A phenylalanine on a helix, flanked by loops bearing hydrophobic and charged side chains, marks this binding site on the cyanophage baseplate Pam3 plug gp18 domain-containing protein from Fusobacterium.

Target sequence: MKINIMKESIPYITDVTIAGTTFQFEFTYNSYDKRVYVTLYDIEDNLIYPNEPILFGIPLWFNKLVDEKGNFNKKYPQKYIIPNTLDRKAVKIDYENVDKIELLVEE

Starting minibinder, 78 residues: NKEFEKIKKEIIELIEELKEDLKGENEEYEYAFNFLIDAVKKAGKLLIKILIPIVEIAGGNVKDKELKEKLIEKLKNL

Computed backbone of the complex, before any changes:
Amino acid sequence: MKINIMKESIPYITDVTIAGTTFQFEFTYNSYDKRVYVTLYDIEDNLIYPNEPILFGIPLWFNKLVDEKGNFNKKYPQKYIIPNTLDRKAVKIDYENVDKIELLVEE
Amino acid sequence: NKEFEKIKKEIIELIEELKEDLKGENEEYEYAFNFLIDAVKKAGKLLIKILIPIVEIAGGNVKDKELKEKLIEKLKNL
């Protein structure tokens, strides 16, 4: 599964279903550090985690997904979501290239 | 448990070698590999296999393909 980011629509909110659970992803651009961010909400519009930076090769919410015992935190998507480029070259993800980024959903 | 920690150390050494393979290309590689090293240090056995997709993405352009494959094999065999 892949999640594409609609550069022309930023900032926007979209529904994403992962492992049978629907979340809301809000994509925003921060002109200070020139990075694209995603904010996570549940389907009832409750904020789960604000402003996670979209970074090449680093899973979204990785430090929040798993507790000290190795269990998945049920408040978060139950799969890893890893920002990737089509050519696997690392890039600073910004507004200009975010439409060439895919969020790869992994088991 | 001491065997698992030894294997983690070997995995970290391989990740450092991959990081060196891509040194100077882009600081975003360094961020990804440093994240991967930290994740290995913190991982229990159940979580270490989840790092395979990260290695595939972050290491997709390493010159030493055998080194990348060796790392992936070690992660798979835990």
């Amino acid at each position: 599964m892949k999640i594409n980011i609609m550069k022309e629509s930023i900032p926007y909110i979209t529904d994403v279903t992962i492992a049978g659970t629907t979340f809301q992803f809000e994509f925003t651009y921060n002109s200070y550090d020139k990075r694209v961010y995603v904010t996570l909400y549940d389907i009832e519009d409750n904020l789960i985690y604000p402003n996670e930076p979209i970074l090449f090769g680093i899973p979204l919410w990785f430090n929040k997904l798993v507790d000290e015992k190795g269990n998945f935190n049920k408040k978060y998507p139950q799969k890893y979501i890893i920002p990737n480029t089509l050519d696997r070259k690392a890039v600073k993800i910004d507004y200009e290239n975010v439409d060439k980024i895919e969020l790869l959903v992994e088991e | 448990n001491k065997e698992f920690e030894k294997i983690k150390k070997e995995i970290i050494e391989l990740i450092e070698e991959l990081k060196e393979d891509l040194k100077g290309e882009n600081e975003e590689y360094e961020y990804a590999f440093n994240f991967l090293i930290d994740a290995v240090k913190k991982a229990g056995k159940l979580l270490i296999k989840i790092l395979i997709p990260i290695v595939e993405i972050a290491g997709g352009n390493v010159k030493d393909k055998e080194l990348k494959e060796k790392l992936i094999e070690k992660l798979k065999n835990l």

All structures and outcomes here are computed predictions, so real binding may differ.

At the start, the binder's second helix sets F35 against target I58, P59 and that phenylalanine, F62. Its third helix and two loops complete the interface. Each design is compared with the template, the best-ranked sequence so far, and substitutions always refer to the binder.

## Design 1: Y31E

Which is predicted to bind more strongly, the Y31E variant or the template?

Result: Neither; they look equivalent. In helix 2, Y31 only grazes target R35 and I58, and glutamate still brushes I58. Binder E28 loses its salt bridge to target R35 at no evident cost. The template stays.

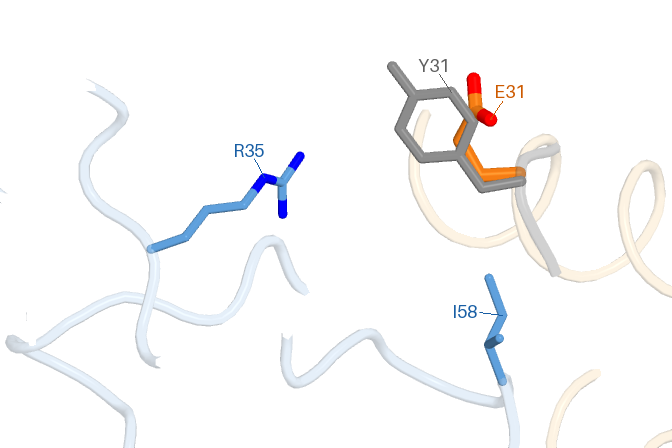
Y31E beside target R35 and I58, with the old side chain gray, the new one orange and target residues blue. Only one of the repeated predictions is pictured each time, with dashes for its possible hydrogen bonds; the text counts only contacts that most of the models share.

## Design 2: A32M and P53W

What is the net effect of making A32M and P53W together?

Result: No net effect is predicted. Methionine in helix 2 meets target G57, while tryptophan in helix 3 extends proline's contact with target E106 to Y80, I82, L104 and V105. Losses may offset this: binder Y29 and I57 both leave target F56, and Y29 loses its hydrogen bond. Neither substitution is kept.

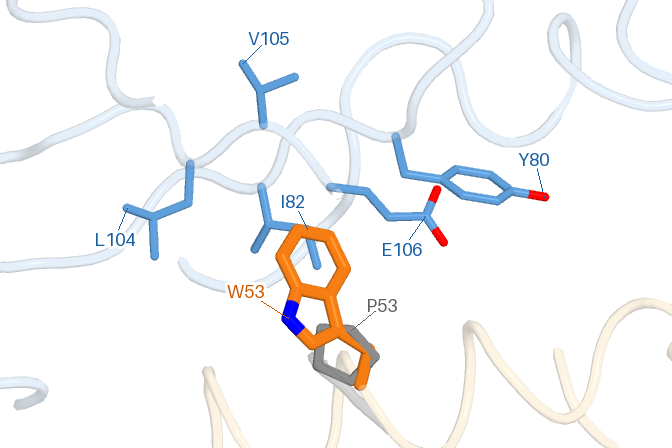
P53W with target Y80, I82, L104, V105 and E106.

## Design 3: I57K

Does I57K raise, lower or preserve binding?

Result: It lowers predicted binding. In helix 3, I57 rests against target F56, I82 and N84. The variant cannot be placed reliably, but a charge plausibly suits this largely hydrophobic patch poorly. Isoleucine stays.

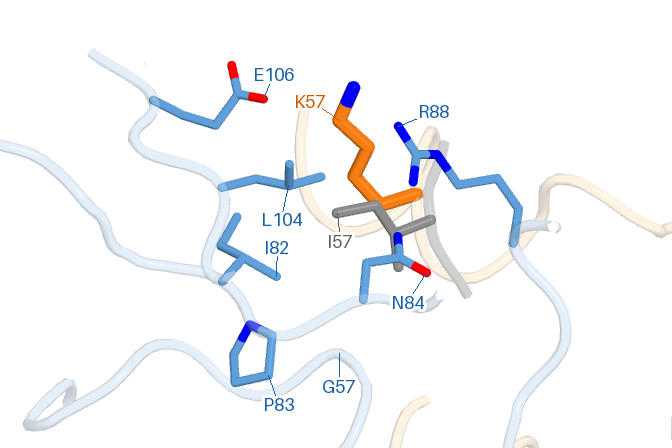
I57K near target I82, N84 and L104.

## Design 4: I57Y

Does the I57Y variant gain or lose affinity relative to the template?

Result: It is expected to lose affinity and is set aside. Its pose is also uncertain, so the new contacts are unknown. Taken with lysine, tyrosine suggests that the patch around target I82 prefers a compact, nonpolar partner.

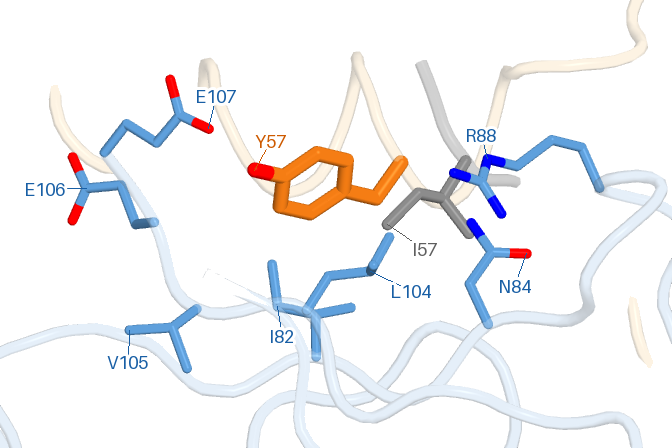
I57Y near target I82, N84, L104 and E106.

## Design 5: N61F

What does N61F do to binding?

Result: It greatly weakens predicted binding. Binder loop residue N61 lies against target R88 and hydrogen-bonds to the backbone of D87 and R88. A phenyl ring cannot form those bonds, which may explain the drop, though the variant has no dependable structure. Asparagine stays.

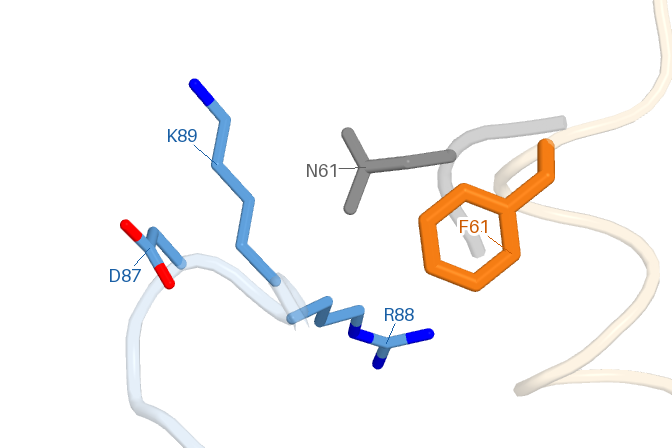
N61F with target D87, R88 and K89.

## Design 6: A39S

How does A39S rank against the template?

Result: Their modelled binding is about equal. A39 in helix 2 sits against target F62, which the more polar serine only skims. Binder I50 now reaches that ring, perhaps compensating. The template is unchanged.

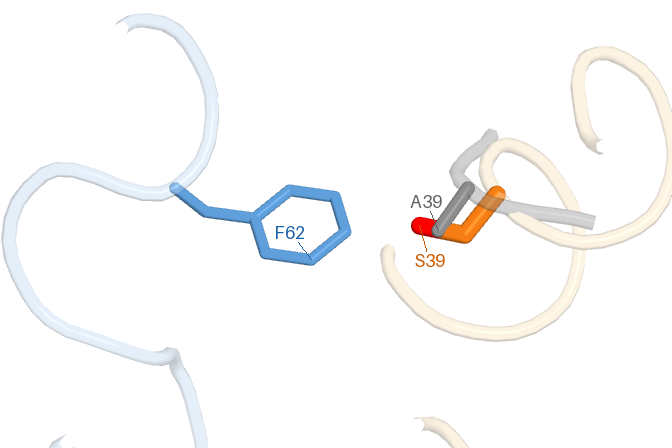
A39S beside target F62.

## Design 7: I50R and E56Q

What is the net effect of combining I50R and E56Q?

Result: A net gain in predicted binding. In helix 3, I50 contacts target Y80. Arginine also reaches target G70 and F72, hydrogen-bonds to the G70 backbone, and bonds to Y80 through its own backbone. Binder G44 gains a backbone-to-backbone hydrogen bond with target E68.

Further along the helix, E56 grazes target R88, whereas glutamine has no steady contact. Arginine's length and polar tip offer a plausible explanation, but neither substitution is tested alone. Both enter the template.

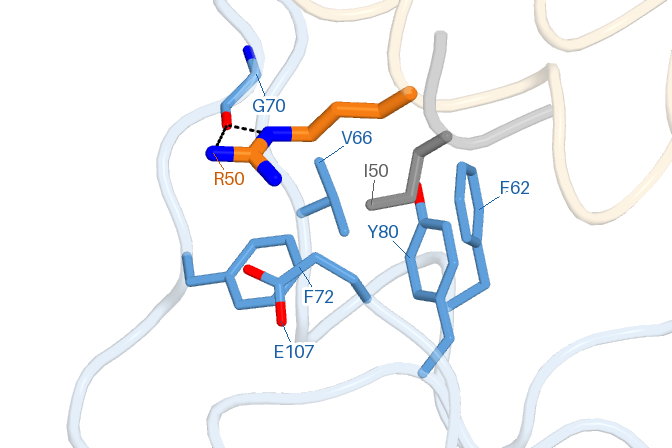
I50R with target G70, F72 and Y80.

## Design 8: L47Y

Is binding raised, lowered or preserved by L47Y?

Result: Computed binding is lowered. L47 in helix 3 touches target F62, V66, E68 and G70, and tyrosine keeps all but E68. Binder I57 also leaves target F56, and binder N61 loses its bond to target R88, so the larger ring may shift the helix. Leucine stays.

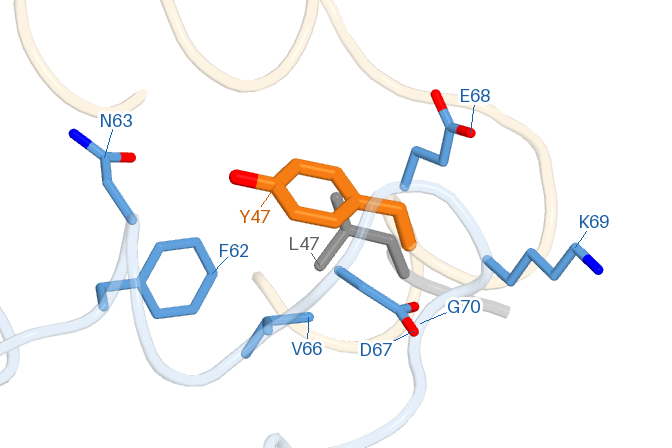
L47Y among target F62, V66, E68 and G70.

## Design 9: A32W

Is affinity gained or lost with A32W?

Result: Neither, by prediction. A32 in helix 2 scarcely reaches target F56 and I58, whereas tryptophan lies against F56 and G57 and hydrogen-bonds to the G57 backbone. Losses elsewhere, including the bond from binder G44 to target E68, may cancel the benefit. The template stands.

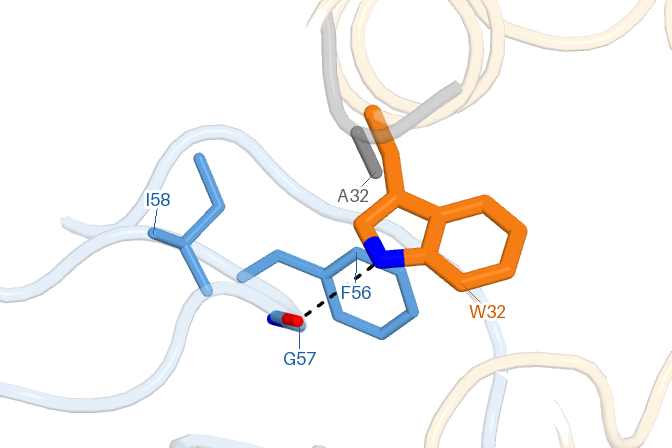
A32W with target F56, G57 and I58.

## Design 10: Y29S

How does Y29S affect binding?

Result: It weakens predicted binding. Y29 in helix 2 contacts target F56 and A90 and hydrogen-bonds to the A90 backbone. Serine only brushes them, apparently too short to replace the ring or its hydroxyl. Tyrosine is retained.

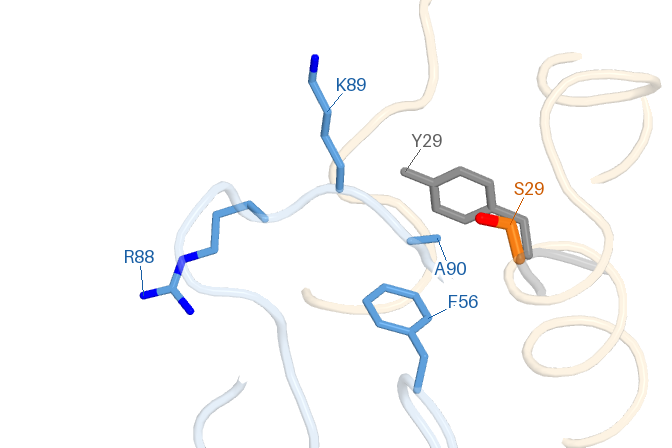
Y29S with target F56, R88, K89 and A90.

## Design 11: A58V

Which should bind more strongly, the A58V variant or the template?

Result: The variant is predicted to be stronger. A58 in helix 3 makes only glancing contact with target F56, while valine settles against G57. Binder Y31 also gains contact with target L55 and I58, and binder I54 with target F62. A little more hydrophobic bulk probably improves the fit, and A58V is carried forward.

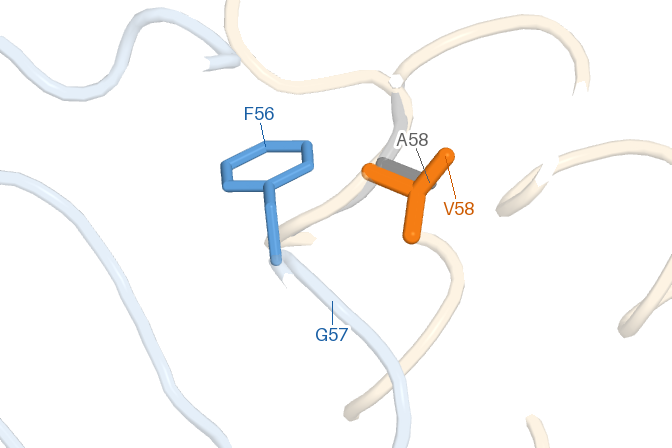
A58V beside target F56 and G57.

## Design 12: N26S

What net change in binding follows from N26S?

Result: None is predicted. In this binder loop, asparagine and serine both touch target A90 and hydrogen-bond to its backbone, so either small polar residue seems adequate. The template keeps asparagine.

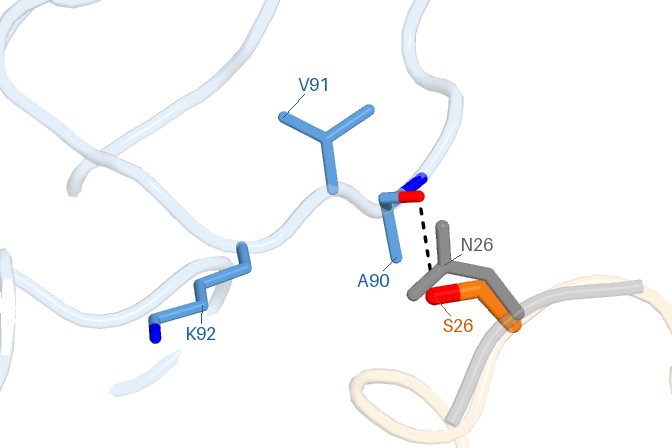
N26S with target A90, V91 and K92.

## Design 13: A43G

Does A43G raise, lower or preserve binding?

Result: It raises predicted binding and joins the template. Both residues merely graze target E68 from the loop between helices 2 and 3, so direct contacts do not explain the gain. Glycine's flexibility may let the binder resettle: its L46 meets target G70 and its N61 bonds to the target D87 backbone, although its Y31 and A39 lose packing.

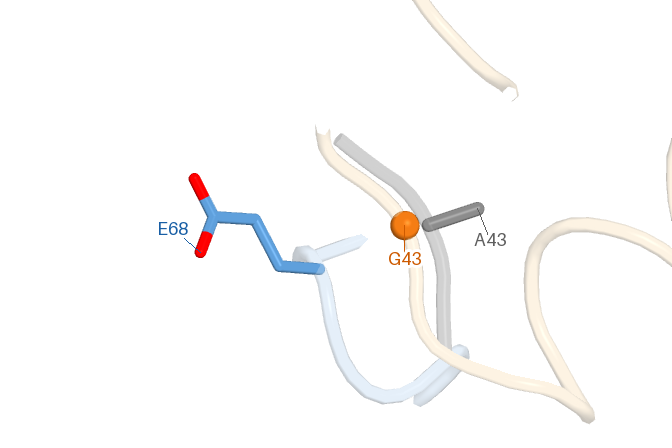
A43G beside target E68.

## Design 14: N26S

With G43 now in the template, does N26S bring a gain or loss of affinity?

Result: Neither is expected. Serine again reproduces asparagine's contact and hydrogen bond with target A90, and it is not adopted.

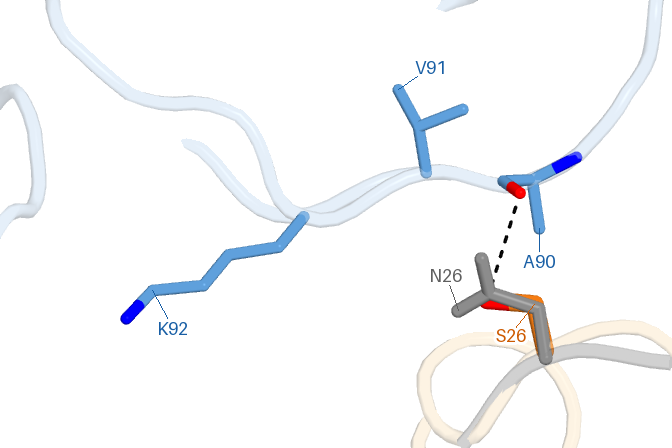
N26S near target A90, V91 and K92.

## Design 15: L46K

What does L46K do to binding?

Result: Predicted binding holds steady. Lysine in helix 3 keeps leucine's contact with target G70 and adds a hydrogen bond to N71, which may be worth little in competition with water. Leucine remains.

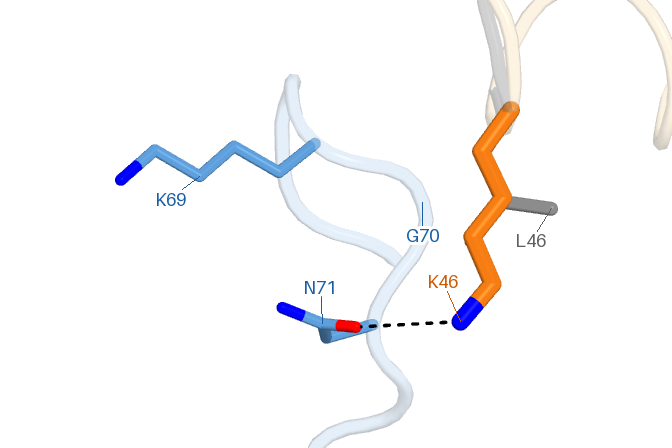
L46K with target K69, G70 and N71.

## Design 16: G60E

How does G60E rank against the template?

Result: The variant has stronger modelled binding. G60, in a binder loop, hardly reaches target R88, whereas glutamate rests against it. Opposite charges may help, although no salt bridge is seen and binder N61 loses its bond to target D87. G60E is kept.

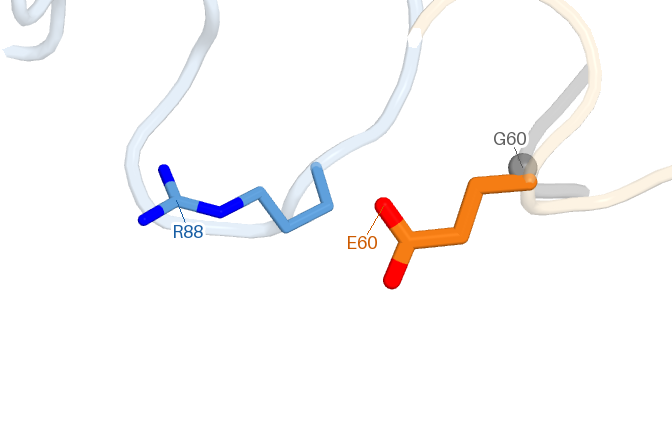
G60E beside target R88.

## What this target wants

Design 16 is the best overall, carrying A43G, I50R, E56Q, A58V and G60E. Its predicted binding ranks far above the start, and its interface is modelled with confidence.

Final sequence: NKEFEKIKKEIIELIEELKEDLKGENEEYEYAFNFLIDAVKKGGKLLIKRLIPIVQIVGENVKDKELKEKLIEKLKNL

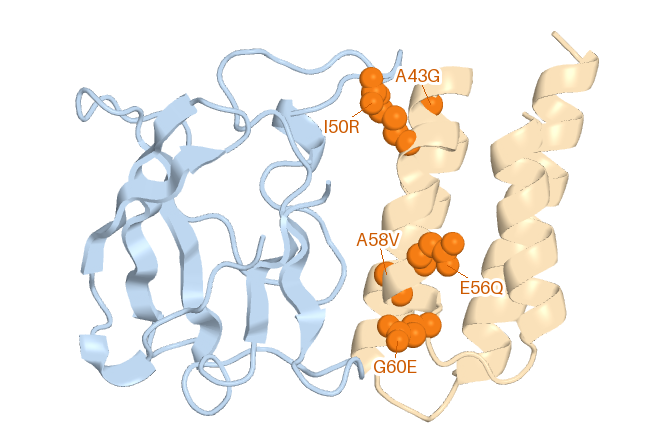
The final complex, with the target pale blue, the binder pale orange and side chains that differ from the start as orange spheres.

The predictions favor a hydrophobic center, with binder F35, L47, L51 and I54 around target F62, although only position 47 of these is varied. They prefer moderately sized aliphatic side chains along helix 3: leucine at 47, isoleucine at 57 against target I82 and N84, and valine at 58 against target G57.

Around that center, they favor side chains that hydrogen-bond to the backbone of the target's loops: tyrosine at binder position 29, asparagine at 61, asparagine or serine at 26, and arginine at 50, tested only alongside E56Q. In the binder's loops, they also favor glycine at 43 and glutamate at 60, the latter facing target R88.

Extra contacts alone bring no predicted gain from larger residues at binder positions 32 and 53, or from lysine at 46. The predictions argue against lysine or tyrosine at 57, tyrosine at 47, serine at 29 and, most strongly, phenylalanine at 61.